A nanobody against a phage tail protein

A tryptophan lies on one strand of this phage tail protein, its broad aromatic ring surrounded by charged strand residues and by loops bearing prolines and phenylalanines. The binder is a nanobody, altered by a script that always builds on the best design so far, the template. All structures and binding outcomes here are model predictions, not experimental findings.

The target sequence: MSETKINGALVAAYLASSLYPAARTAWEGKAFTPVTGQAWARLTDMPTGREPAAFGGVNPVERTGYLQIDIYHPNNTGAGPILADADKALNFYAPGLGLEYQGQRVHIRKSERSKITPETVWTGLSIHVYYTAWIFPGV

The starting nanobody: QVQLQESGGGLVQAGGSLRLSCAVSGITISLAIMYWYRQAPGKQRELVAIIDPDGFIYYADSAKGRFTISRDNTKNTVYLQMDNLKPEDTAVYYCNAKHGLGSYWGQGTQVTVSS

Predicted starting complex, target first:
Amino acid sequence: MSETKINGALVAAYLASSLYPAARTAWEGKAFTPVTGQAWARLTDMPTGREPAAFGGVNPVERTGYLQIDIYHPNNTGAGPILADADKALNFYAPGLGLEYQGQRVHIRKSERSKITPETVWTGLSIHVYYTAWIFPGV
Amino acid sequence: QVQLQESGGGLVQAGGSLRLSCAVSGITISLAIMYWYRQAPGKQRELVAIIDPDGFIYYADSAKGRFTISRDNTKNTVYLQMDNLKPEDTAVYYCNAKHGLGSYWGQGTQVTVSS
């Protein structure tokens, strides 16, 4: 089950980054209530493509996407703390980083951040972690 | 500017060997996923081999046991050692690098295997 394992690799890497603990992370498909005054993140897997390496016969499939990490800080904390957390994420998700989960390999291609966006209660920014996963025949 | 230059092709008798090289400039191959493809006249391009930044290697069924992909990060060069060549291996061989969000191709090198 390649999509399950790709997601597993992304989740395991996020936890290994030590950006925020699982308890301060909004997972896809799970209810989450942030704690007032505490920074938190939302993770979204954004698939972008699924292309065979070549046509004809049995070929591996290149599955591309990005992990979106939406980081939220309490309003009125200035840009410094949220940018420090963005630095931690960008430094961890360096180009060339290899992930593996249950035999599924995922390769980080690039990471970048959005602008800081104020909201009603929270100030946010997004980290986009671009990846490629190969889905090999017969595995 | 990113440039990939394949070399080492030529004419060889069946059962023979060739080593292809892909010299890369403008990017560091240790951070790239490197590929060999081939395309015979009138046929679709097919994957031959992959080497990722961690050193994981995949071979297409047609290449397993006969071809070896490798790299030398100090020379920024990827190789394809081709042994026990068969006439059906006749094709133009291309290297491809995926680095960051870019995908870069060489111009190809001709391999011709005579019976």
């Amino acid at each position: 089950m390649s999509e399950t394992k790709i997601n597993g690799a992304l989740v395991a890497a996020y936890l290994a980054s030590s950006l925020y603990p699982a308890a301060r992370t909004a997972w896809e498909g799970k209810a989450f209530t942030p704690v007032t005054g505490q920074a938190w993140a939302r993770l979204t897997d954004m698939p972008t493509g699924r292309e065979p390496a070549a046509f004809g016969g049995v070929n591996p499939v290149e599955r591309t996407g990005y992990l979106q990490i939406d980081i939220y800080h309490p309003n009125n904390t200035g840009a410094g703390p949220i940018l420090a957390d963005a630095d931690k994420a960008l430094n961890f998700y360096a180009p060339g980083l290899g992930l593996e989960y249950q035999g599924q390999r995922v390769h980080i291609r690039k990471s970048e951040r959005s602008k800081i966006t104020p909201e009603t209660v929270w100030t946010g920014l997004s980290i986009h972690v671009y990846y490629t996963a190969w889905i090999f025949p017969g595995v | 500017q990113v440039q990939l230059q394949e070399s080492g092709g030529g004419l060889v008798q069946a059962g023979g060997s060739l080593r292809l090289s892909c010299a890369v400039s403008g990017i560091t191959i240790s951070l790239a996923i490197m590929y060999w493809y081939r395309q015979a006249p009138g046929k679709q391009r097919e994957l031959v081999a992959i080497i990722d930044p961690d050193g994981f290697i995949y071979y297409a069924d047609s290449a397993k046991g006969r071809f070896t992909i490798s790299r030398d990060n100090t020379k920024n060069t990827v190789y394809l050692q081709m042994d026990n060549l068969k006439p059906e291996d006749t094709a133009v061989y291309y290297c491809n690098a995926k680095h960051g969000l870019g995908s870069y191709w060489g111009q190809g090198t001709q391999v011709t295997v005579s019976s």

Numbering runs sequentially along each chain, with no antibody scheme. Substitutions are always in the nanobody.

What happens with Y58->F in CDR2 and K98->D in CDR3? The variant comes out behind in the prediction. It removes a hydroxyl and reverses a charge, but neither it nor the starting design has a reliable placement on the target, so contacts cannot explain the difference.

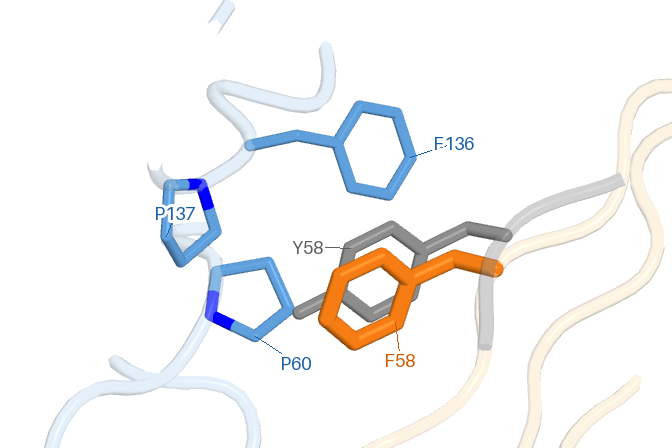
Y58->F near target P60, F136 and P137, with the old side chain gray, the new one orange and target residues blue. The close-ups each come from a single predicted structure, whose polar contacts are dashed; only those that persist from model to model count as bonds in the text.

How about I29->V in CDR1 with S103->N in CDR3? This pair comes out ahead in the prediction and becomes the template. The nanobody now has a defined binding pose, although neither new residue touches the target consistently. Any benefit may be indirect, perhaps through loop shape.

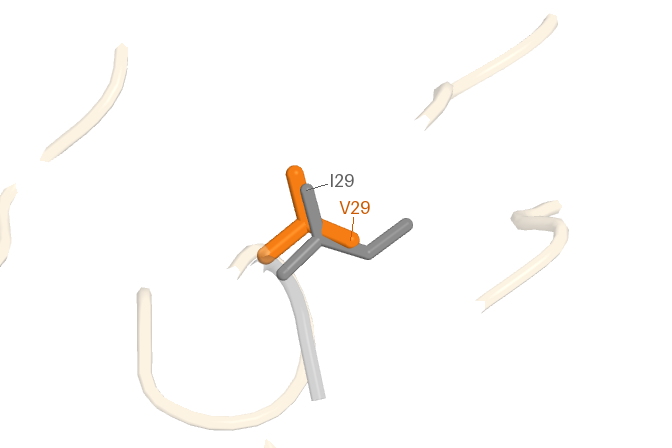
I29->V, with no target residue close enough to draw.

What do I33->V in CDR1 and F56->N in CDR2 do? The prediction puts them behind. In the template, I33 rests against target T132 and W134, and F56 against target R105 and F136. The variant has no dependable pose, plausibly because both substitutions remove nonpolar surface.

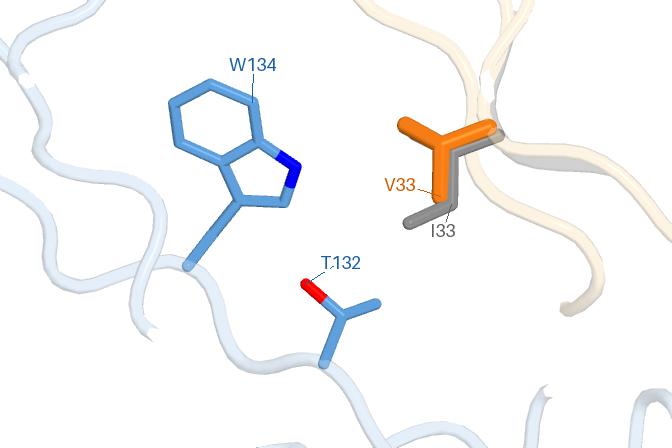
I33->V beside target T132 and W134.

How does CDR2 take I50->Y and Y58->H? It comes out behind in the prediction. I50 lies against target W134, while Y58 covers target P60, F136 and P137. Tyrosine may crowd the first spot and histidine may be too polar for the second, but the new complex is too uncertain to tell.

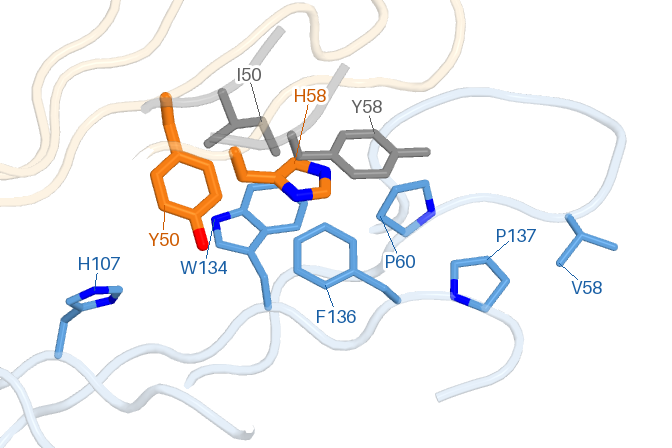
I50->Y and Y58->H among target residues including P60, W134, F136 and P137.

What follows from L31->K in CDR1 and L101->P in CDR3? The variant falls behind in the prediction, and its placement is unclear. L31 only grazes target P95 and G96, whereas L101 nestles against target K110 and Y130. Proline shortens that side chain and constrains the backbone, though the added lysine could also matter.

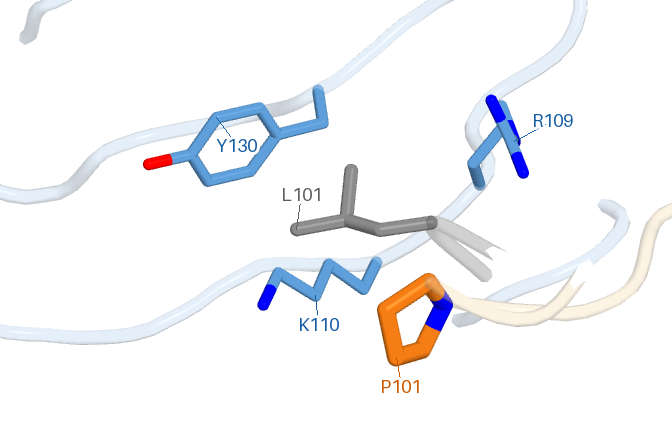
L101->P near target R109, K110 and Y130.

What about the CDR2 neighbours P53->L and D54->S? Together they come out behind in the prediction, with no settled pose. P53 sits against target G96 and H107, and D54 forms a salt bridge with target R105. Serine cannot supply that charge, and leucine gives up proline's rigidity.

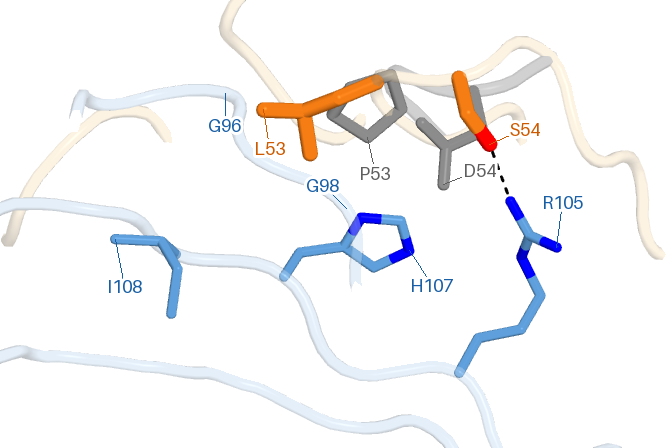
P53->L and D54->S near target G96, R105 and H107.

How do F56->L in CDR2 and G102->D in CDR3 fare? They land behind the template in the prediction. Leucine lacks the flat ring that F56 sets against target R105 and F136, and aspartate replaces a glycine whose backbone hydrogen-bonds to target R109. Without a trustworthy pose, either could be responsible.

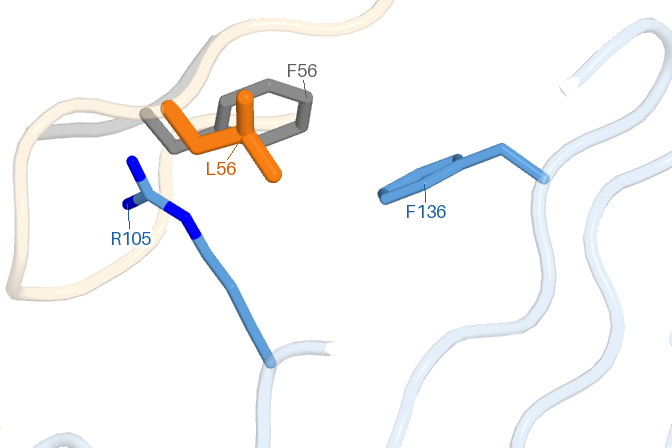
F56->L beside target R105 and F136.

And P53->I with G102->R? This variant comes out behind in the prediction, again without a clear pose. Isoleucine puts a branched side chain where proline meets target G96 and H107. Arginine brings positive charge to a position next to target R109, which may cause repulsion.

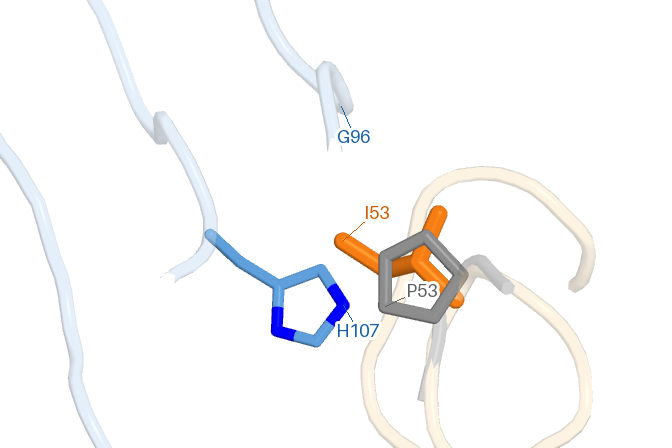
P53->I beside target G96 and H107.

What comes of D52->A and I57->T, both in CDR2? The pair comes out far ahead in the prediction and is the new template. D52 makes a salt bridge with target R105 and a hydrogen bond to target H107. Alanine gives these up, keeps touching H107 and gains contact with target W134. Nearby, binder Y35 shifts its packing from W134 to target E62, and binder P53 leaves H107.

Position 57 has no consistent contact before or after, so the likelier explanation is that a small nonpolar residue at 52 suits the tryptophan's surroundings better than a partly buried charge. Neither substitution is tested alone, however.

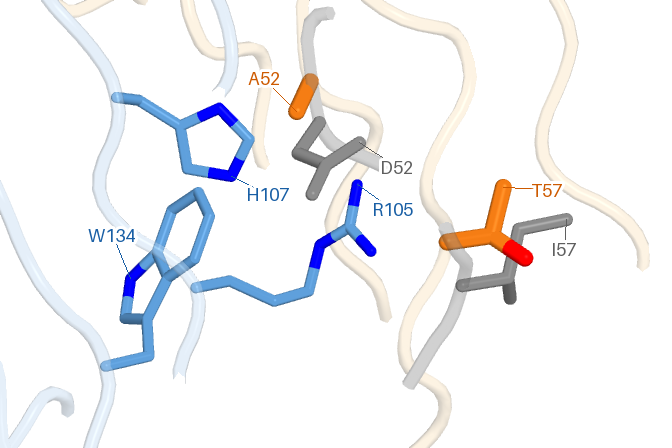
D52->A and I57->T with target R105, H107 and W134.

What is the effect of I33->E in CDR1 and I50->L in CDR2? The prediction places this variant far behind, with no reliable pose. Both isoleucines contact target W134, and I33 also meets T132. Glutamate introduces charge against that ring, while leucine keeps the nonpolar character but changes the branching.

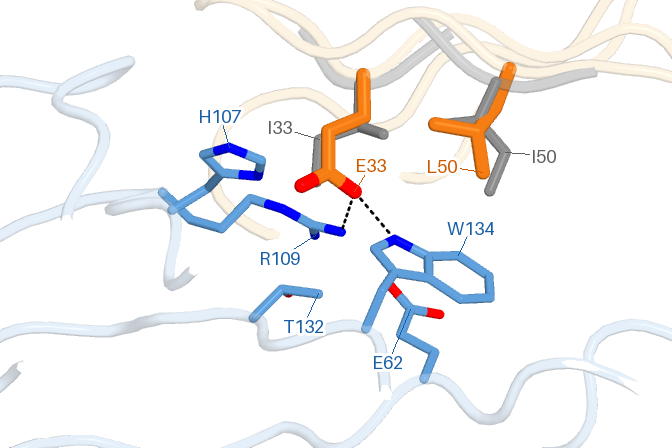
I33->E and I50->L near target E62, T132 and W134.

Where do L31->Y and F56->G leave the design? Far behind in the prediction. Tyrosine adds bulk where L31 just brushes target P95, and glycine removes the whole side chain lying against target R105 and F136. The pose becomes uncertain, and the missing ring is a plausible cause.

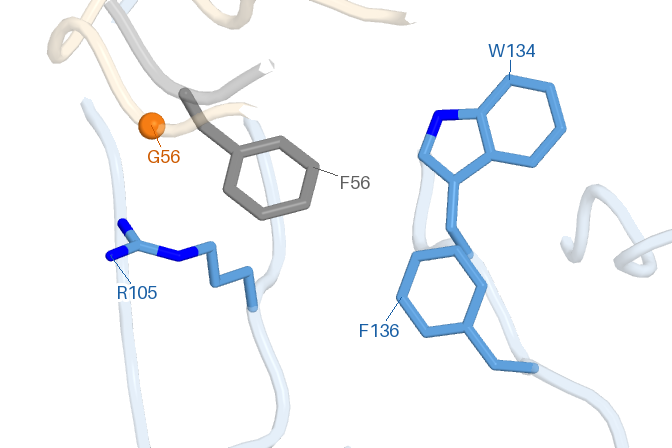
F56->G near target R105, W134 and F136.

What happens in CDR1 with L31->N and Y35->F? The variant comes out far behind in the prediction. N31 sits more fully against target P95 than leucine does. Phenylalanine, lacking a hydroxyl, loses the hydrogen bond from Y35 to target E62 and leans on target W134 instead, while binder I33 and A52 lose touch with that tryptophan. Binder D54 gains a hydrogen bond to target H107, and binder K98 packs against E62, apparently without compensating.

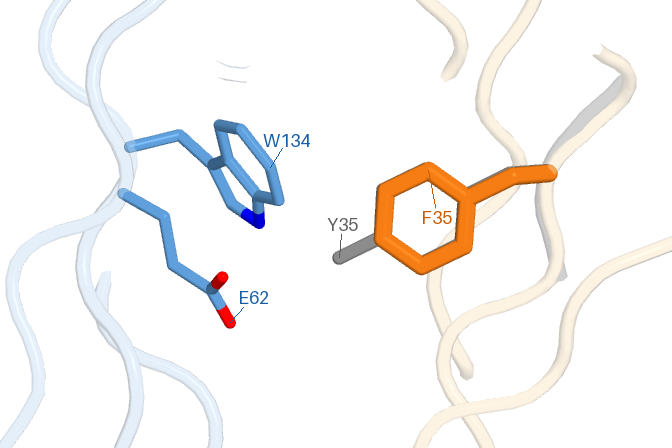
Y35->F with target E62 and W134.

How does CDR3 respond to G100->A and L101->N? In the prediction it drops far behind. The backbone of G100 hydrogen-bonds to target R109, whereas A100 touches target K110 instead. N101 keeps no lasting contact where leucine meets K110 and Y130. Binder K98 loses its packing against R109, and binder G102 its backbone bond to it, suggesting that the whole loop loosens.

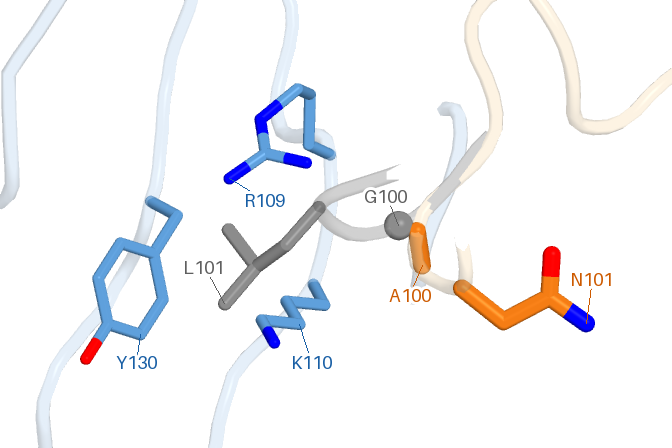
G100->A and L101->N near target R109, K110 and Y130.

What about L31->V with G102->D? This combination comes out ahead in the prediction and becomes the template. Valine settles against target P95, which leucine only skims. D102 loses glycine's backbone hydrogen bond and only lightly touches target R109, with no salt bridge. The valine may help, but N31 also reaches P95 in a variant that falls behind, so that contact guarantees nothing. G102->D, earlier paired with F56->L, is evidently tolerated in this setting.

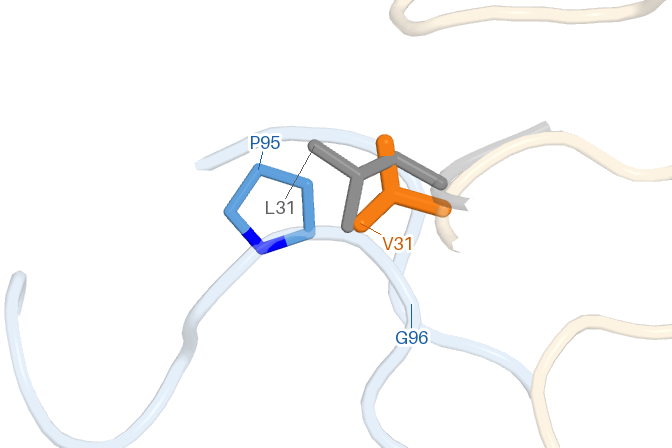
L31->V beside target P95 and G96.

What do Y35->F and F56->M do together? They come out far behind in the prediction, with no convincing pose. The hydroxyl that bonds to target E62 is gone, and flexible methionine replaces a ring that now contacts target R105, W134 and F136. Nonpolar character alone may not be enough at these positions.

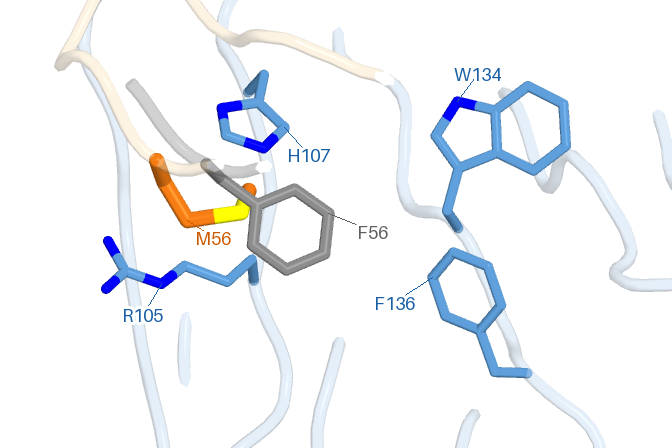
F56->M among target R105, H107, W134 and F136.

How do I33->S and Y35->M in CDR1 fare? The prediction leaves them far behind. S33 keeps isoleucine's contact with target W134 and adds a hydrogen bond to it, while M35 trades tyrosine's bond to target E62 for packing against W134. Binder I50, P53 and Y58 gain contact with target P60, H107 and P137, respectively. Binder V31, A52 and P53 lose target P95, W134 and G96, respectively. Losing the link to E62 may outweigh the gains.

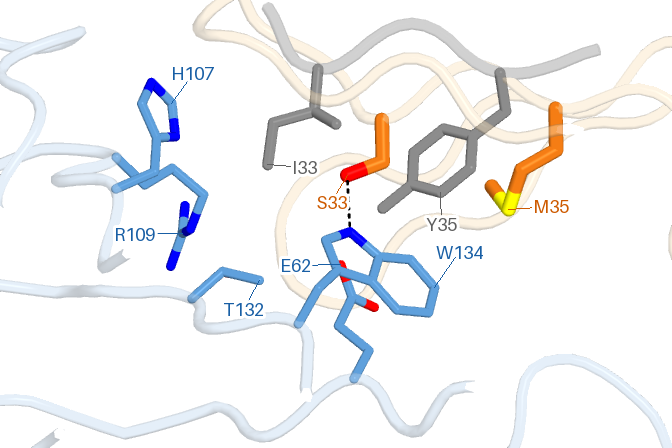
I33->S and Y35->M near target E62, T132 and W134.

The best design carries I29->V, L31->V, D52->A, I57->T, G102->D and S103->N. It comes out far ahead of the start in the prediction, with a confidently modelled interface.

Its sequence: QVQLQESGGGLVQAGGSLRLSCAVSGITVSVAIMYWYRQAPGKQRELVAIIAPDGFTYYADSAKGRFTISRDNTKNTVYLQMDNLKPEDTAVYYCNAKHGLDNYWGQGTQVTVSS

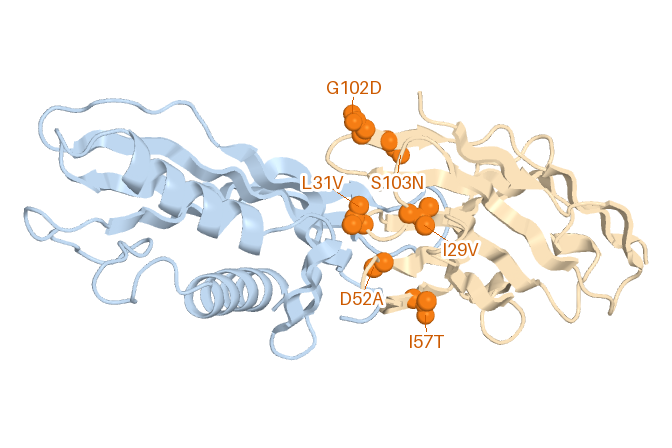
The final complex, target pale blue and nanobody pale orange, with side chains that differ from the start as orange spheres.

The predictions favor a nonpolar cover for target W134, made of binder I33, I50, A52 and F56. A small uncharged residue appears to suit position 52. Aromatic rings at binder 56 and 58 meet target F136, with Y58 also on target P60, while compact binder V31 and P53 fit against target P95 and G96.

Around that centre, they favor matched polar partners: binder Y35 and K98 for target E62, binder D54 for target R105, and the backbone of binder G100 for target R109. Binder L101 adds nonpolar contact with target K110 and Y130. The framework contributes through untested positions, with Y37 bonding to the backbone of target A53, Q44 meeting target F55 and L47 meeting target P60.

Since substitutions always come in pairs, individual preferences remain inferences. The predictions nonetheless argue against removing the hydroxyl at binder 35 or the ring at 56, replacing the isoleucines at 33 and 50 or the proline at 53, and disturbing G100 and L101.